# Tuning a nanobody against an XRE family transcriptional regulator

The target, an XRE family transcriptional regulator from Massilia (possibly just one domain): MSTTTTDRKFVTIDVNNPAYNVGELLDTVMAKLAVKNDAALSRELGVSPTIVSNIRNVKVALSAAMMIRIHDVADMSITTIRSFLIAPPK

The starting binder, a 117-residue nanobody: EVQLVESGGGLVQPGRSLTLSCAASGSISVNRLMGWYRQAPGKQRELVAAISFITIYYADSVKGRFTISRDNAKNSIYLQMNSLRPEDTALYYCARGSNSKGGSFYWGQGTQVTVSS

Modelled complex:
Amino acid sequence: MSTTTTDRKFVTIDVNNPAYNVGELLDTVMAKLAVKNDAALSRELGVSPTIVSNIRNVKVALSAAMMIRIHDVADMSITTIRSFLIAPPK
Amino acid sequence: EVQLVESGGGLVQPGRSLTLSCAASGSISVNRLMGWYRQAPGKQRELVAAISFITIYYADSVKGRFTISRDNAKNSIYLQMNSLRPEDTALYYCARGSNSKGGSFYWGQGTQVTVSS
């Protein structure tokens, strides 16, 4: 199956998909906020360092609540955030 | 050992242009989040521009004047700086996201840009 038309109405996040690049997302947020590490990132996001570590290491999926926090804190649209985590629309 | 090596800095008059280069060596590619940061004396280091798989970001102070780009074949990124101003004077650093436990960046040694009339 080399090409497929996909109904994009119901695209869901799959942490096992090669397009799930949560590390790139977190590094991008860190760059935008000018913070040096995940500990500093967690302080900017108002969450524990354990939460950020678990997300980076894919022990848990990036939650909707965390997407909202990133959107608010780093001035990043939900569409852009999801672009790191799902395959681009065709 | 990862090394990021910046070049292209110098002394220029206001209104002129410079191009900074950052070459990655060792086992590290530039096909990840990369950024240019700058630090003026007595100030905190600040992001100038970043390039990822998805987005390019510019600090408001450089929007429209600076352009970041990536050349994967040369394992390098660039910063084209146009319409330079005295407040752009700083040590400019290249950085790369590491996606390692604890989150961190790899940093270059910096290249000095001085804009003086």
């Amino acid at each position: 199956m080399s090409t497929t038309t996909t109904d994009r109405k119901f695209v869901t996040i799959d942490v096992n998909n090669p397009a799930y690049n949560v590390g790139e997302l977190l590094d991008t947020v860190m760059a935008k906020l000018a913070v040096k590490n995940d500990a500093a990132l967690s302080r900017e996001l108002g969450v524990s360092p354990t939460i950020v570590s678990n997300i980076r290491n894919v022990k848990v999926a990036l939650s909707a609540a965390m997407m909202i926090r990133i959107h608010d804190v780093a001035d990043m649209s939900i569409t852009t955030i999801r672009s790191f985590l799902i395959a681009p629309p065709k | 050992e990862v090394q990021l090596v910046e070049s292209g800095g110098g002394l220029v008059q206001p209104g002129r242009s410079l191009t900074l280069s950052c070459a990655a060596s060792g086992s590290i590619s530039v096909n990840r989040l990369m950024g240019w940061y700058r630090q003026a004396p007595g100030k905190q280091r600040e992001l100038v521009a970043a390039i990822s798989f998805i987005t390019i970001y510019y600090a408001d102070s450089v929007k429209g004047r600076f352009t970041i780009s990536r050349d994967n074949a040369k394992n390098s990124i660039y910063l084209q700086m146009n319409s330079l101003r005295p407040e752009d004077t700083a040590l400019y650093y290249c950085a790369r996201g590491s996606n390692s436990k604890g989150g961190s960046f790899y940093w270059g040694q910096g290249t000095q840009v001085t804009v003086s009339s």

The nanobody sits against a mostly helical site. Its CDR1 and CDR2 loops meet the target's acidic E24 and D27 and pack against target T28, K32, S83 and F84, while CDR3 reaches target M30, D38 and R56. Numbering runs sequentially along each chain, with no antibody scheme.

Nothing here is measured: the structures are predictions, and each effect comes from a computed assessment of the interface. Every round modifies the parent, meaning the best design up to that point.

## Round 1: F53L, G103R and F105I

Predicted binding after these substitutions is sharply reduced. In the parent, F53 lies against target E24, F105 covers target M30 and A31, and the G103 backbone hydrogen-bonds to target D38. The variant cannot be placed reliably, so crowding by the new arginine is only a possibility. The starting design stays.

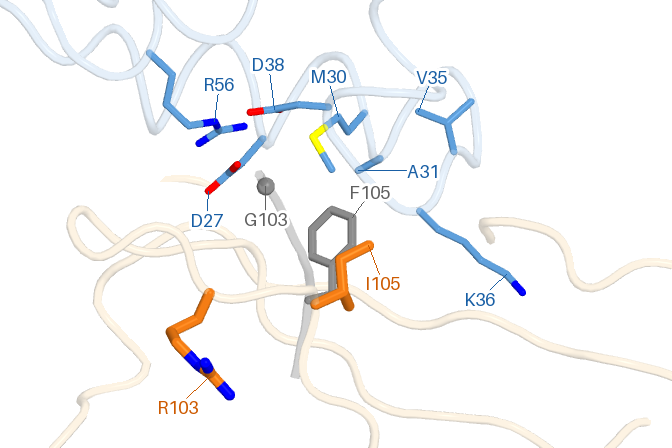
G103R and F105I overlaid on the parent's pose near target M30, A31 and D38, with old side chains gray, new ones orange and target residues blue. The close-ups each come from a single predicted structure, whose polar contacts are dashed; the text counts only contacts that most of the models share.

## Round 2: F53S and T55V

On this prediction, the pair would make binding much stronger. S53 keeps the backbone hydrogen bond to target E24 and adds one through its hydroxyl, plausibly a better partner for a carboxylate than a phenyl ring. V55, like the threonine, only grazes target T28, T80 and F84.

Elsewhere, binder N31 gains a backbone bond to target N21, while CDR3 loses some bonding. The contacts point toward the serine, although neither substitution is tested alone. Both carry forward.

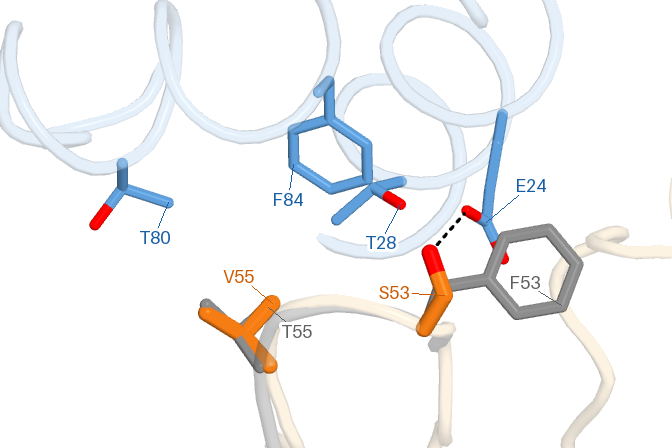
F53S and T55V beside target E24, T28, T80 and F84.

## Round 3: L33F, V55G and Y57F

Following these changes, the modelled complex shows badly impaired binding. F33 retains leucine's packing partners, but G55 loses touch with the target and the ring at 57 moves from target K32 to T28. Binder S52 also comes off target E24 and F84, suggesting that CDR2 sits less snugly. The parent is kept.

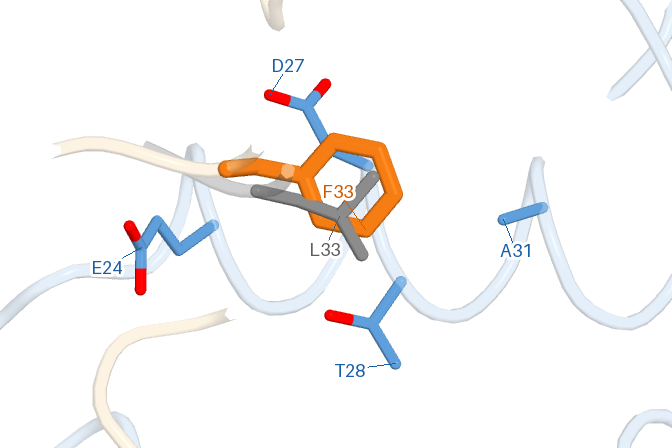
L33F among target E24, D27, T28 and A31.

## Round 4: N31R, S104G and F105A

In silico, this set should lower affinity substantially. No dependable pose emerges. Alanine removes the ring that the parent rests on target D27 and M30, glycine may loosen CDR3, and arginine may disturb the backbone bond from position 31 to target N21. None is retained.

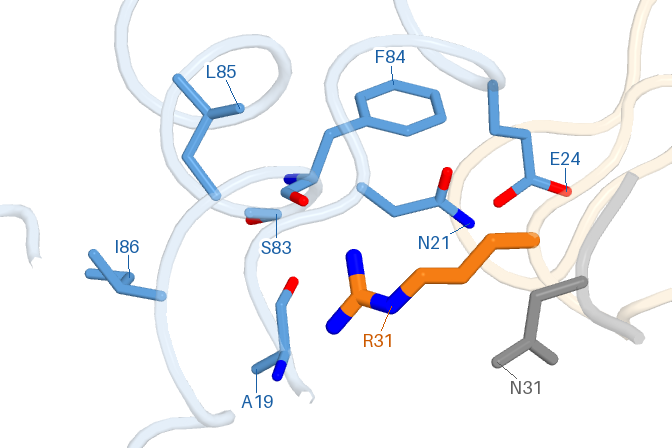
N31R superimposed on the parent's pose near target N21, E24 and F84.

## Round 5: N31Y, S52R and G97R

Binding after this trio is predicted to fall steeply. The variant's placement is uncertain, but every new side chain is larger. In the parent, which stays, N31 bonds to target N21, S52 fits against target E24 and F84, and G97 skims target D27. There may be too little room for the added bulk.

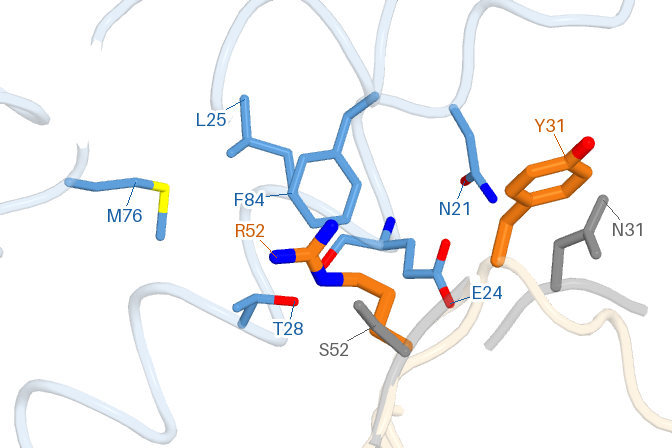
S52R and N31Y laid over the parent's pose near target N21, E24 and F84.

## Round 6: R32T, S52N and Y57I

As modelled, these substitutions would make binding much weaker. T32 gives up arginine's salt bridge to target D27, though it also removes a positive charge near target R56. N52 bonds to target T28 but leaves E24, and I57 still meets target K32. The lost salt bridge and reduced packing by binder L33 may outweigh the gains, and the parent stands.

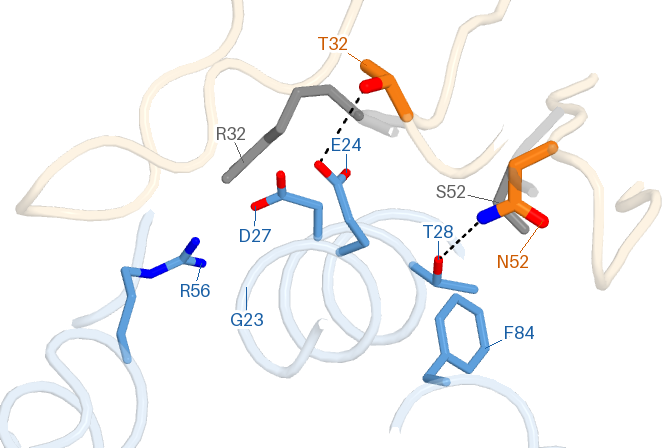
S52N and R32T with target E24, D27, T28, R56 and F84.

## Round 7: I54V, Y57I and S104M

With these changes, the complex shows improved predicted binding. V54 adds target T80 to the S83 and F84 that isoleucine covers, so the shorter branched side chain may seat better. I57 keeps the contact with target K32, and position 104 remains peripheral.

CDR1 also adjusts: V30 takes over the backbone bond to target N21, and N31 engages target G23 and E24. Credit cannot be divided among the substitutions, and all three enter the new parent.

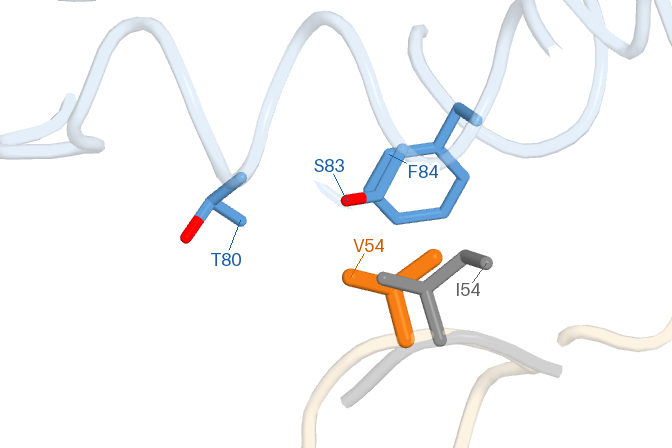
I54V against target T80, S83 and F84.

## Round 8: N31K and N99G

By computation, this pair should lower affinity. Binder N31 hydrogen-bonds to target G23 and D27, whereas lysine merely brushes target E24. G99 gains backbone bonds to target D27 and R56, but binder V30, R32 and S98 each give up backbone bonding. The trade appears unfavorable, and the parent remains.

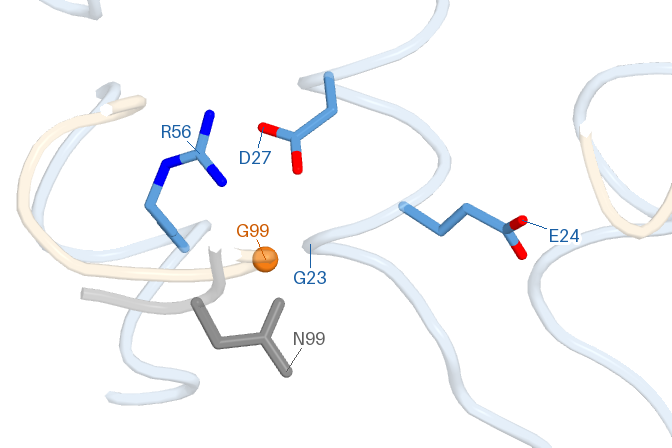
N99G near target G23, E24, D27 and R56.

## Round 9: S52W, S53H and M104D

Expected binding after these substitutions is greatly reduced. W52 spreads over target N21, E24 and F84, but H53 loses serine's hydrogen bonds to target E24, and binder V30 and N31 lose contacts too. D104 stays at the margin. The tryptophan may gain its contacts at its neighbors' expense. The set is dropped.

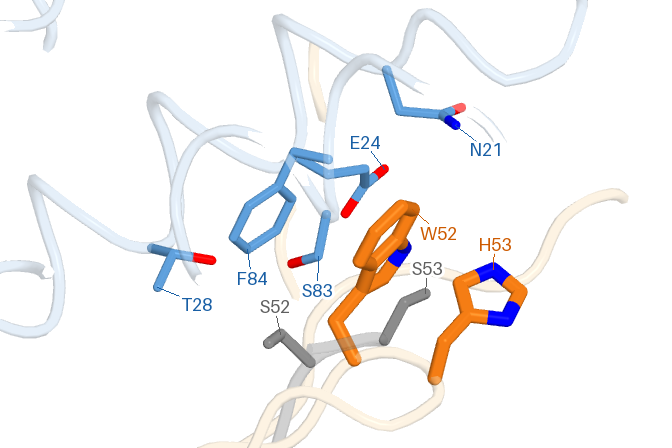
S52W and S53H beside target N21, E24 and F84.

## Round 10: L33D, S52G and V54W

The prediction is for far weaker binding, and it offers no trustworthy pose. Aspartate puts a negative charge where leucine packs against target D27, so repulsion is plausible. Glycine removes serine's side chain beside target E24, and tryptophan may overfill valine's place by target T80 and F84. The parent holds.

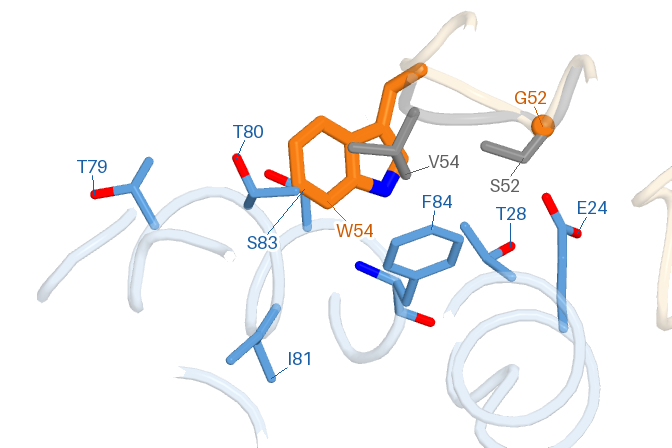
V54W and S52G overlaid on the parent's pose near target E24, T80, S83 and F84.

## Round 11: R32F, L33F and G103P

Following this set, the modelled complex binds much more poorly. F32 rests on target E24 without arginine's backbone bond, while F33 gains one and reaches target A31. P103 loses glycine's light contacts around target D38, perhaps because proline restricts the loop's shape. Binder V54 also leaves target T80. Nothing carries forward.

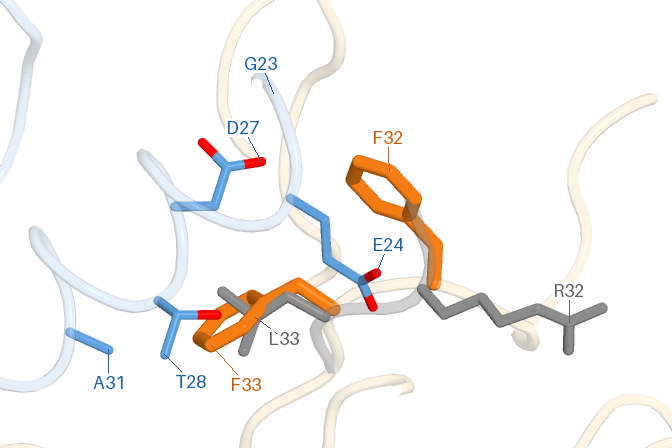
L33F and R32F with target E24, D27, T28 and A31.

## Round 12: G102Y and M104K

In silico, these two should reduce affinity. Y102 preserves the backbone-to-backbone bond with target D38, but K104 loses methionine's faint contact with target K36 and N37, possibly through repulsion between the lysines. Binder S98 also loses its bonds to target D27 and R56. The parent is unchanged.

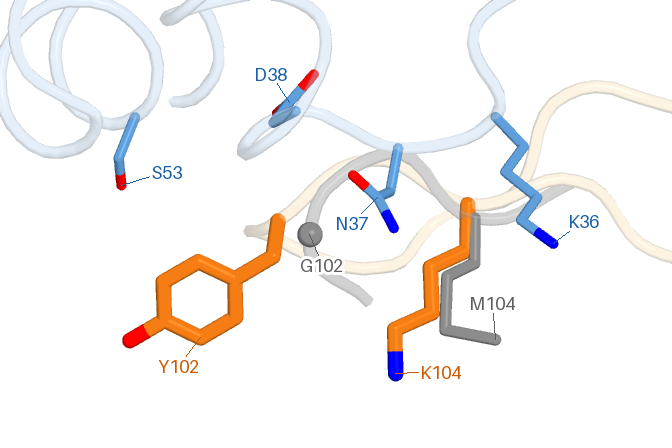
G102Y and M104K near target K36, N37 and D38.

## Round 13: L33Q, S52K and G102R

Computed binding after these changes drops heavily. The nanobody adopts a different pose, where Q33 hydrogen-bonds to target T28, K52 forms a salt bridge with target E24, and R102 contacts target R56 in place of D38. These polar pairings apparently fail to replace the original fit, so the parent stays.

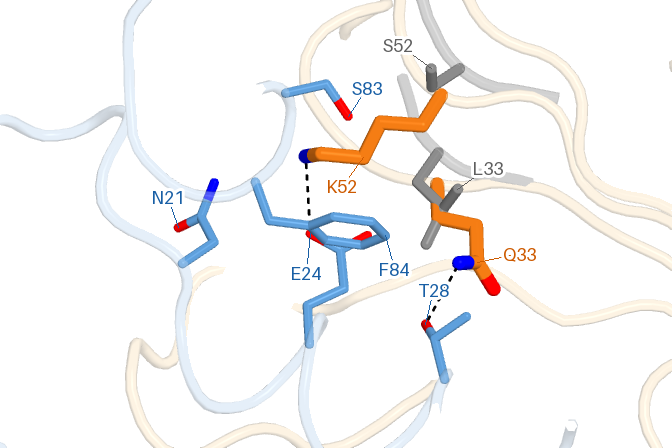
S52K and L33Q near target E24, T28 and F84, with the parent laid onto the new pose.

## Round 14: V54Y and G103L

On this prediction, the pair would weaken binding considerably. Y54 loses target T80 and hydrogen-bonds to target N21, while L103 presses on target D27, M30 and A31. The pose shifts, and binder V30 and N31 lose contacts, as though the larger side chains push the nanobody out of position. Neither is kept.

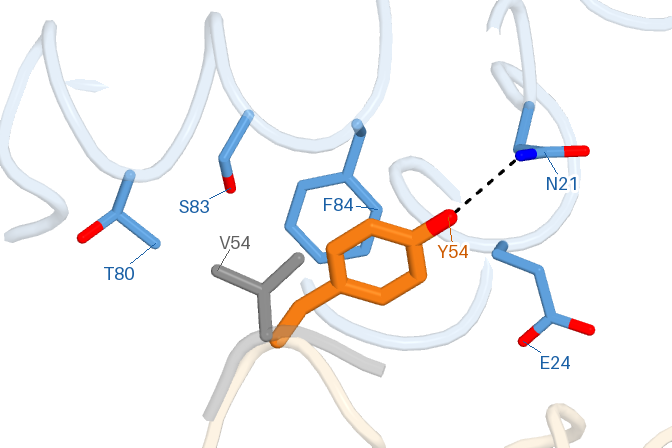
V54Y among target N21, T80, S83 and F84.

## Round 15: V54I, S98G and N99G

With these substitutions, the predicted complex shows impaired binding. Returning to isoleucine gives up target T80, and G98 lacks serine's backbone bonds to target D27 and R56. G99 only skims target R56, and binder G102 loses its bond to target D38. Consecutive glycines may leave CDR3 too flexible. The parent is retained.

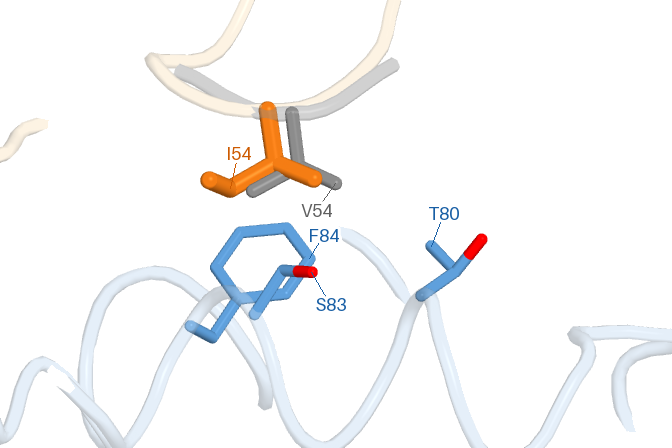
V54I beside target T80, S83 and F84.

## Round 16: V54G and N99G

By calculation, this pair should lower affinity markedly. G99 bonds through its backbone to target D27 and R56, but G54 abandons valine's packing on target T80, S83 and F84. Uncovering that patch is a likely cost, alongside contacts lost by binder V30 and N31. The variant is set aside.

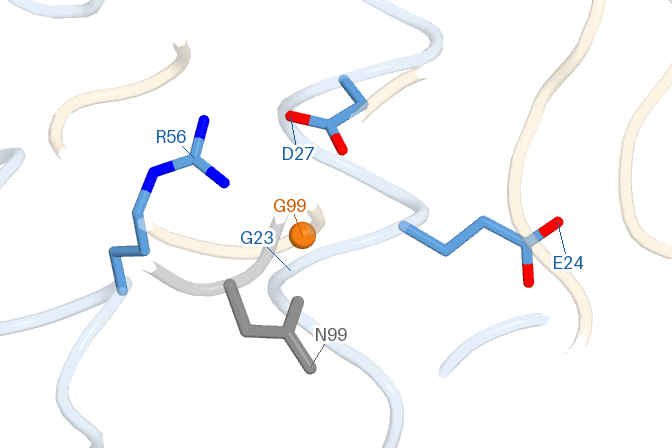
N99G with target G23, E24, D27 and R56.

## Round 17: N31S, S52G and S53L

Predicted binding after this set is much reduced. S31 lacks asparagine's hydrogen bonds, G52 no longer packs against target F84, and L53 keeps only the backbone bond to target E24. New packing by binder L53 and V55 seems a poor exchange for the polar network, and the parent stands.

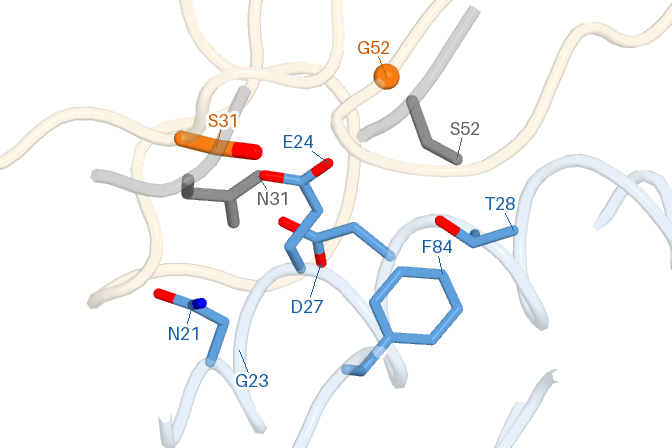
N31S and S52G near target G23, E24, D27 and F84.

## Round 18: V30S, N31K and N99G

As modelled, these substitutions would make binding stronger. S30 releases target N21, which now bonds to the K31 backbone and to binder R32. K31 gives up asparagine's contacts, while G99 gains backbone bonds to target D27 and R56. All three are kept.

Round 8 applies N31K and N99G to the same parent and loses, so V30S makes the difference in this background. Since S30 has no steady contact with the target, it may act indirectly by letting CDR1 settle differently.

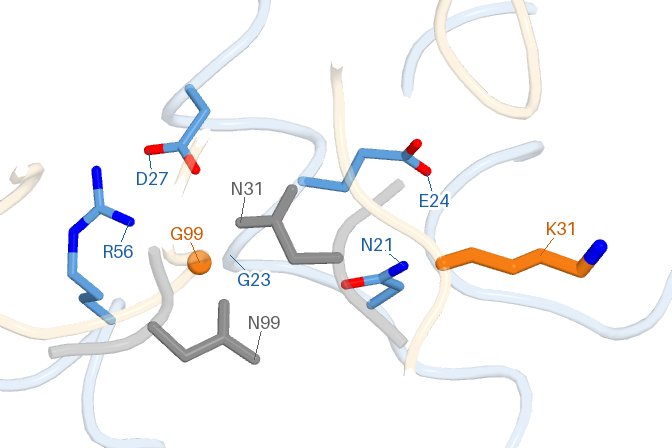
N31K and N99G beside target N21, E24, D27 and R56.

## The resulting design

The round 18 variant is the best overall, with a confidently modelled interface and far better predicted binding than the start. It carries V30S, N31K, F53S, I54V, T55V, Y57I, N99G and S104M.

Its sequence: EVQLVESGGGLVQPGRSLTLSCAASGSISSKRLMGWYRQAPGKQRELVAAISSVVIIYADSVKGRFTISRDNAKNSIYLQMNSLRPEDTALYYCARGSGSKGGMFYWGQGTQVTVSS

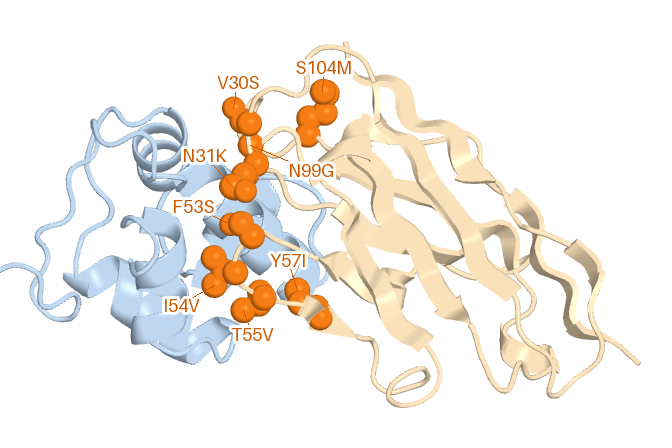
The final complex, with the target pale blue, the binder pale orange and side chains that differ from the start as orange spheres.

## What this target wants from a binder

The predictions favor a compact CDR2: a small residue at 52 against target E24 and F84, a small hydrogen-bond donor at 53 for target E24, and a modest branched hydrophobe at 54 on target T80, S83 and F84. Binder L33 and F105 pack against target D27, I57 against target K32, and framework L47 against target A31.

Much of the remaining interface uses the binder's backbone, with CDR1 bonding to target N21 and E24, G99 to target D27 and R56, and G102 to target D38. Loop shape therefore seems important, and combinations matter: K31 and G99 come out ahead only alongside S30.

The predictions disfavor replacing binder L33, S52 or G103, losing the hydroxyl at 53, and putting glycine or a large aromatic at 54. These warnings all come from grouped substitutions, so treat them as trends. Added bulk often makes new contacts here while existing ones disappear, so judge a substitution by what happens across the whole interface.